The target was a DUF1877 domain-containing protein from Fusobacterium.

Target sequence: MGMLAQYMAVDNKILNKMLEMDNEKIIDEIEELSEDEKCDICDIDKMWDGLHFLLTGKSAARVIKDSKLSEAVVGTAVFDTEDENEVFLAYIKADELPAIVNALENIEIKDMIKKYSMDDFKQSQIYPNIWKKEDEADIYDELTFCFEGMLDFYKKCCKKNMNIVISIY

Starting nanobody sequence: QVQLVESGGGLVRPGGSLRLSCAASGSISSMLSLGWYRQAPGKQRELVARILIGNYPSYADSVKGRFTISRDNAKNAVYLQMNSLKPEDTAVYYCNANKGVSGDGEYWGQGTQVTVSS

Predicted starting complex, target first:
């Protein structure tokens, strides 16, 4: 069991439609668009909090004001919702992407992984608590893969002037 | 704008129990995280317990097995059940909620004092 993070590229028509939905319907729309295979998707699985910590030094559970690196992981705005579903839905508008891409492009991920040990991840209670020293190399390979995939995805969205919808559930 | 108000603090003997409540002025069901932090005099504020979205709880090592965090979305409330209290649990306890977006998405209560003393 785990909370999986997905980033979906959507045009303004789709985003504006989602802004008028509740969370249950937004999730249905995301799943339908995924099956249609017409929307680009970046999936970083359960690594979203680990990546947030690696990039910012803090869990996504705490807000970091004015952080483009934090925004890359958790978005710039949340969908307004009245339902009782326990899901996280957020978005980034296309005109916000150039600043986020610039911040991501200035990261040398191999330097970032030198800053923290698995104990640092554990002490900060980073989800999903898989941060064993014996797995460190494999974990950093996965975080690096997620980062590089995310950067490529954001650059593509920026070039296509697409919005990004973020779901964690 | 969500306001958080803590209650349930007080003076208790070692080994005793307290239940903290955090009432939110709005929906908490879609918050990325809900949590309890504490700050003892002269120390930095530290995370005690949190629930990530999807009801994933985590605890500081010092409170594991003794404290339980829970939420009631219908009441917009977060709770911290504190059992087997120790003098080192003495602190001001703060409720925290985070929408997960940078900027205007984090909310704190004003805190409630917990004192564990003979």

All structures and effects described here were predicted by a model, and none was tested in the laboratory.

## S29Y and I53V

The first mutant combined S29Y in CDR1 with I53V in CDR2 and was predicted to be harmless, leaving the starting nanobody as the template, the best design so far. Tyr29 lay against target Asp83 and Glu84 but lacked serine's hydrogen bond to the Asp83 backbone. The shorter Val53 kept target Val87 and Phe88 and lost Glu86, a loss perhaps offset by a new backbone hydrogen bond between that residue and binder Gly54.

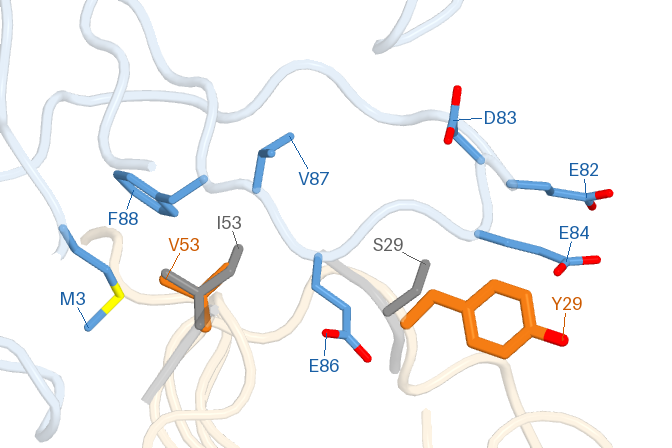
S29Y and I53V near target Asp83, Glu84, Val87 and Phe88, with old side chains gray, new ones orange and target residues blue. Throughout, dashed lines are the polar contacts of just the one model drawn; the text follows the consensus of the predictions, so the two can differ.

## L32G and I53V

Pairing L32G with I53V was predicted to be very harmful. Binder Leu32 had rested against target Trp48, Ala60 and Phe88, and the mutant could not be placed reliably. Since I53V had been tolerated alongside S29Y, the likelier cause was glycine leaving this hydrophobic patch uncovered.

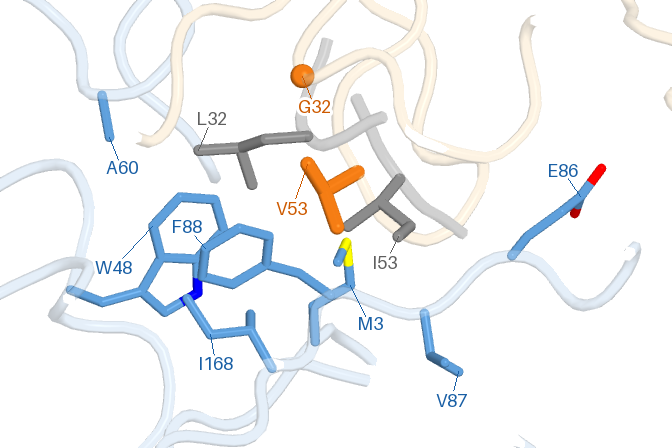
L32G and I53V beside target Trp48, Ala60, Val87 and Phe88.

## L32A and S33V

Computed binding went down sharply with L32A and S33V, and no dependable complex emerged. Alanine may have been too short for the hydrophobic patch, while valine lacked the hydroxyl of binder Ser33, a residue that had hydrogen-bonded to the backbone of target Ala61.

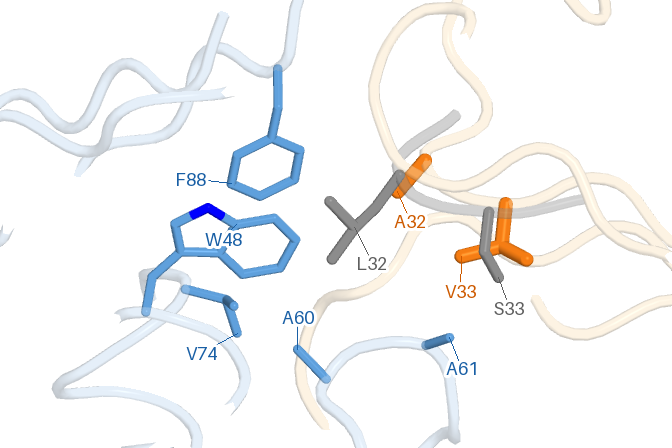
L32A and S33V with target Trp48, Ala60, Ala61 and Phe88.

## L52I and G103A

The mutant carrying L52I in CDR2 and G103A in CDR3 came out ahead in the prediction and became the template. Leu52 had touched target Met3, Ala61 and Tyr127, whereas Ile52 met Trp48 and Ala61. Ala103 settled against target Lys65, which glycine had only grazed. Either substitution could have supplied the gain.

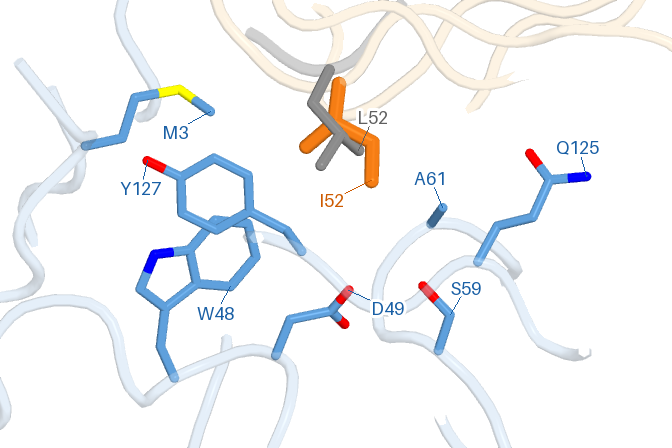
L52I among target Met3, Trp48, Ala61 and Tyr127.

## S30A and S58K

Together, S30A and S58K were predicted to weaken binding greatly. Binder Ser30 had only brushed the target in the template, but Ser58 in CDR2 had packed against and hydrogen-bonded to target Gln125. A long, charged lysine may have fitted poorly there, although no reliable structure was available to confirm this.

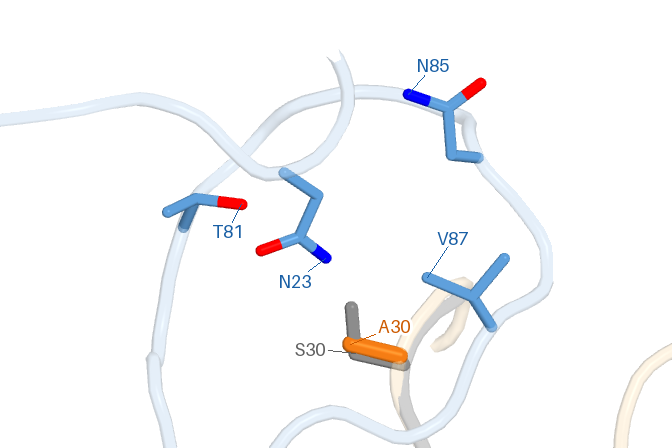
S30A near target Asn23, Thr81 and Val87.

## L32W and V101T

L32W and V101T were predicted to be helpful as a pair, and both were carried forward. In the template, Leu32 had contacted only target Phe88. Tryptophan, with its broad ring and hydrogen-bond donor, also reached Trp48, Ala60 and Ala61 and bonded to the Ala60 backbone. In CDR3, Thr101 retained target Thr76 and Ala77 but lost Val74 and Gly75. The contacts suggested Trp32 as the source of the gain, but it was not tested alone.

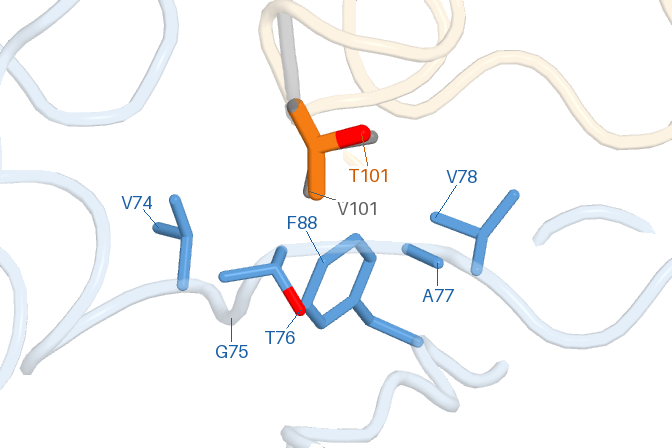
V101T beside target Val74, Gly75, Thr76 and Ala77.

## Y56H and S58R

With Y56H and S58R in CDR2, the mutant came out far behind in the prediction and had no trustworthy placement. Binder Tyr56 had leaned on target Tyr127, and Ser58 had bonded to target Gln125. This second setback with a long cation at position 58 suggested a preference for a small polar residue, though His56 may have contributed.

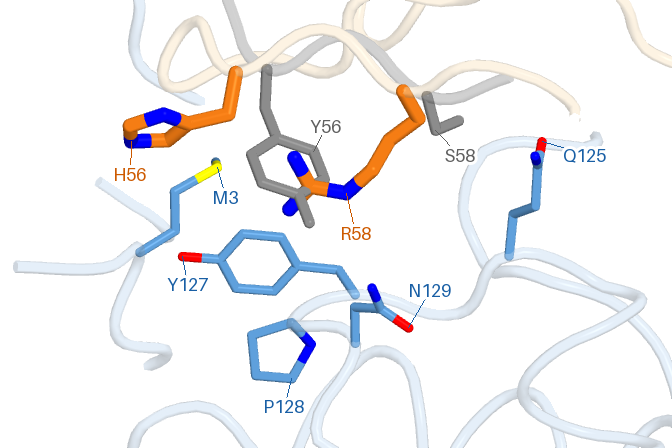
Y56H and S58R near target Met3, Gln125 and Tyr127.

## M31F and W32I

M31F and W32I left computed binding about level, so the template stood. Met31 had scarcely reached target Asn85, and Phe31 found no lasting partner. Ile32 kept target Ala60 and Phe88 but gave up Trp48, Ala61 and the hydrogen bond. New contacts, including binder Ile53 against target Trp48, may have compensated.

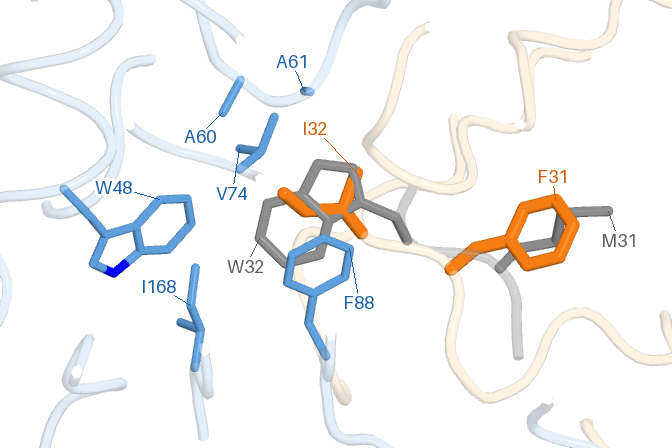
M31F and W32I with target Trp48, Ala60 and Phe88.

## I52W

The single substitution I52W was predicted to strengthen binding and entered the template. Ile52 had contacted target Met3, Trp48 and Tyr127; tryptophan kept these and added Asp49, Ala60 and Ala61, while binder Tyr56 gained target Gly2 and Met3. Fuller coverage of this largely nonpolar surface apparently outweighed the hydrogen bonds lost by binder Ser33 and Asn73.

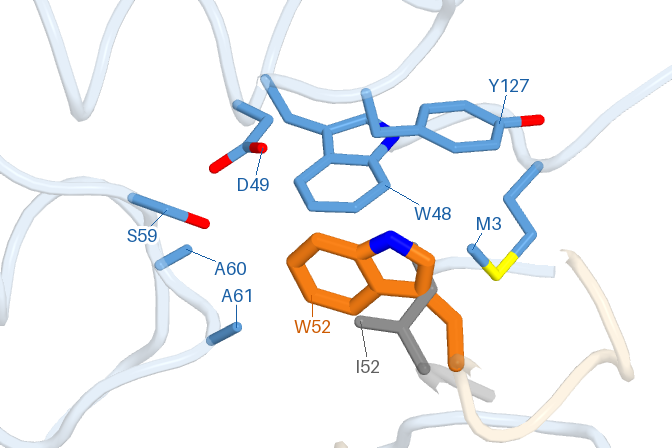
I52W among target Met3, Trp48, Asp49, Ala60, Ala61 and Tyr127.

## W52L

Restoring the original leucine with W52L was predicted to be harmless, but the template kept Trp52. Leu52 held target Met3, Ala61 and Tyr127 and released Trp48, Asp49 and Ala60. Meanwhile binder Trp32 reached target Met3, and binder Ser33 regained its bond to target Ala61, so neighbors may have made up for the smaller side chain.

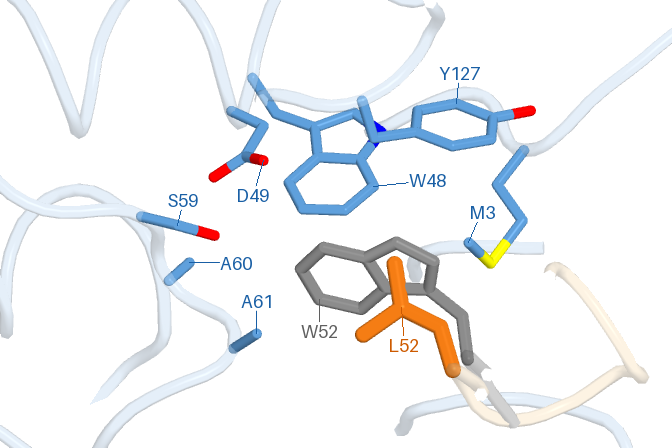
W52L beside target Met3, Trp48, Ala61 and Tyr127.

## W32L and G54N

The combination of W32L and G54N came out even in the prediction and was not retained. Leu32 touched target Ala60 and Phe88, without tryptophan's hydrogen bond or its contacts with Trp48 and Ile168. Asn54 rested on target Met3, which glycine had hardly met. A sizeable aliphatic residue again seemed adequate at position 32.

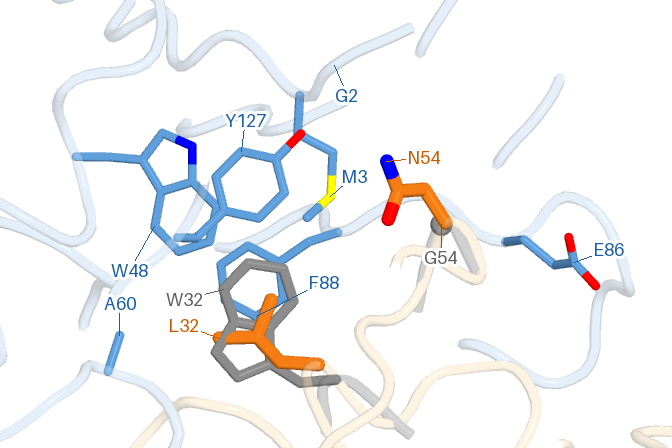
W32L and G54N near target Met3, Trp48, Ala60 and Phe88.

## W32L and W52L

When W32L and W52L were made together, computed binding went down. Leu32 still met target Trp48, Ala60 and Phe88, and Leu52 met Met3, Ala61 and Tyr127, but neither reached Ile168 or Asp49. Binder Arg50 also lost its bond to the target Gln125 backbone. Each leucine had been tolerated while the other position held tryptophan, suggesting that these adjoining sites benefited from at least one large ring.

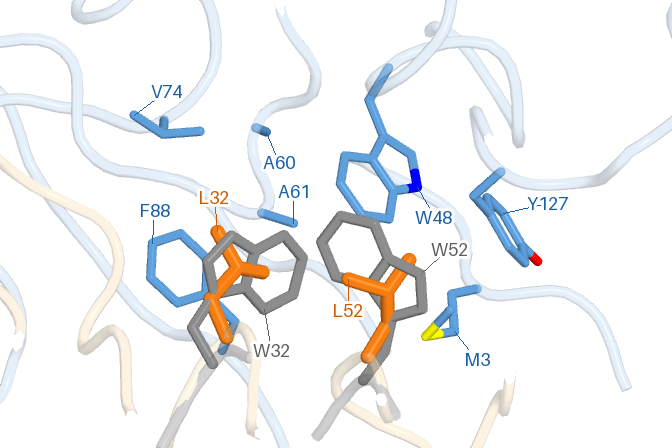
W32L and W52L with target Met3, Trp48, Phe88 and Tyr127.

## I53Y

On its own, I53Y was predicted to be harmful. Tyrosine kept isoleucine's contacts with target Glu86 and Val87 and added Phe88. However, binder Trp32 and Asp104 lost their hydrogen bonds to the backbones of target Ala60 and Val78, respectively. The bulkier ring may have shifted the interface at a cost that new contacts did not repay.

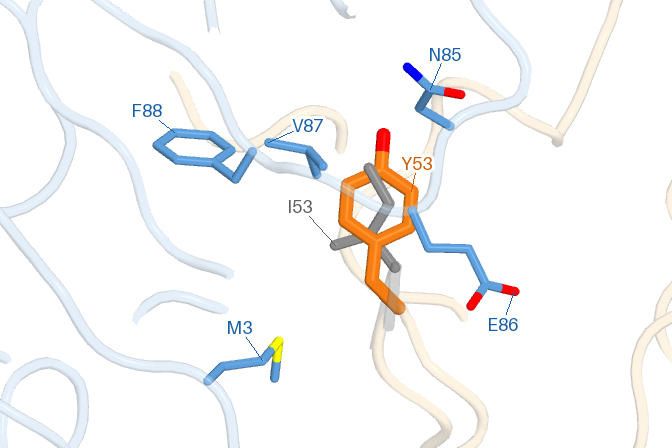
I53Y against target Glu86, Val87 and Phe88.

## R50S and G105A

R50S in CDR2 with G105A in CDR3 was predicted to weaken binding. Arg50 had spanned target Ala61 and the Gln125 backbone, whereas serine made no persistent contact. Position 105 had little contact with the target before or after, so the loss of arginine's reach was the more plausible cause.

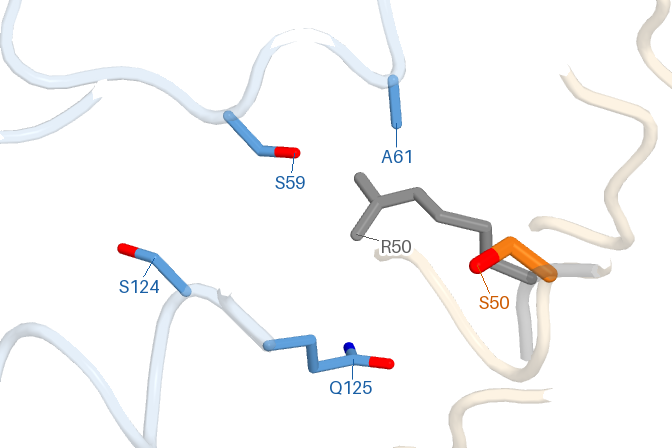
R50S near target Ser59, Ala61, Ser124 and Gln125.

## S33A and N98S

Computed binding went up with S33A in CDR1 and N98S in CDR3, and both were kept. Ala33 sat against target Ala61 as serine had, and Ser98 preserved the hydrogen bond to the Ala61 backbone while losing asparagine's contact with target Val63. These contacts did not explain the gain.

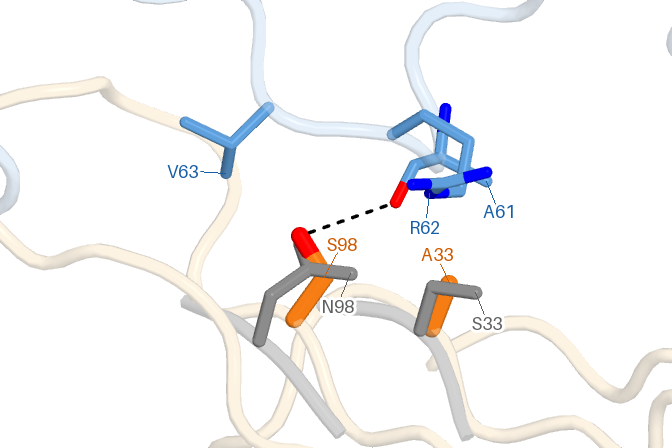
S33A and N98S beside target Ala61, Arg62 and Val63.

## The resulting design

The best design carried L32W, S33A, L52W, N98S, V101T and G103A, and came out far ahead of the starting nanobody in the prediction.

Final sequence: QVQLVESGGGLVRPGGSLRLSCAASGSISSMWALGWYRQAPGKQRELVARIWIGNYPSYADSVKGRFTISRDNAKNAVYLQMNSLKPEDTAVYYCNASKGTSADGEYWGQGTQVTVSS

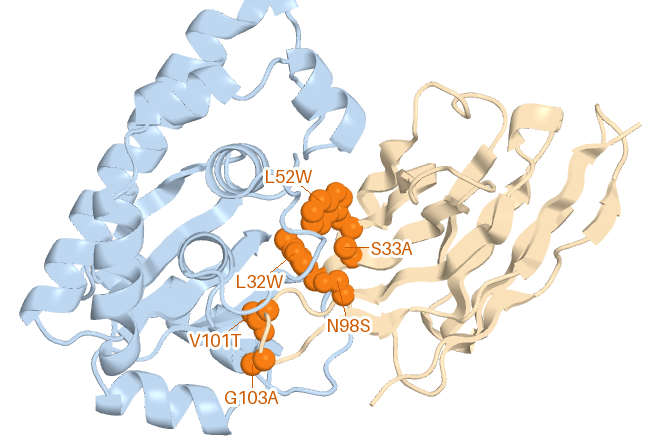
The final complex, with the target pale blue, the binder pale orange and side chains that differ from the start as orange spheres.

The predictions favored large hydrophobic side chains at binder positions 32 and 52, covering target Met3, Trp48, Ala60, Ala61, Phe88 and Tyr127, with tryptophan in at least one of the two. Beside target Glu86 and Val87, a branched aliphatic residue at position 53 was preferred to tyrosine. The better designs kept the long Arg50 and small, polar Ser58 for hydrogen bonds to target Gln125, and the aromatic Tyr56 against target Tyr127. Small residues at binder positions 33 and 98 were favored as a pair next to target Ala61. Binder Glu106 formed a salt bridge with target Arg62 but was never varied.

The predictions argued against glycine or alanine at position 32, lysine or arginine at 58, and serine at 50, although each was tried only alongside another substitution.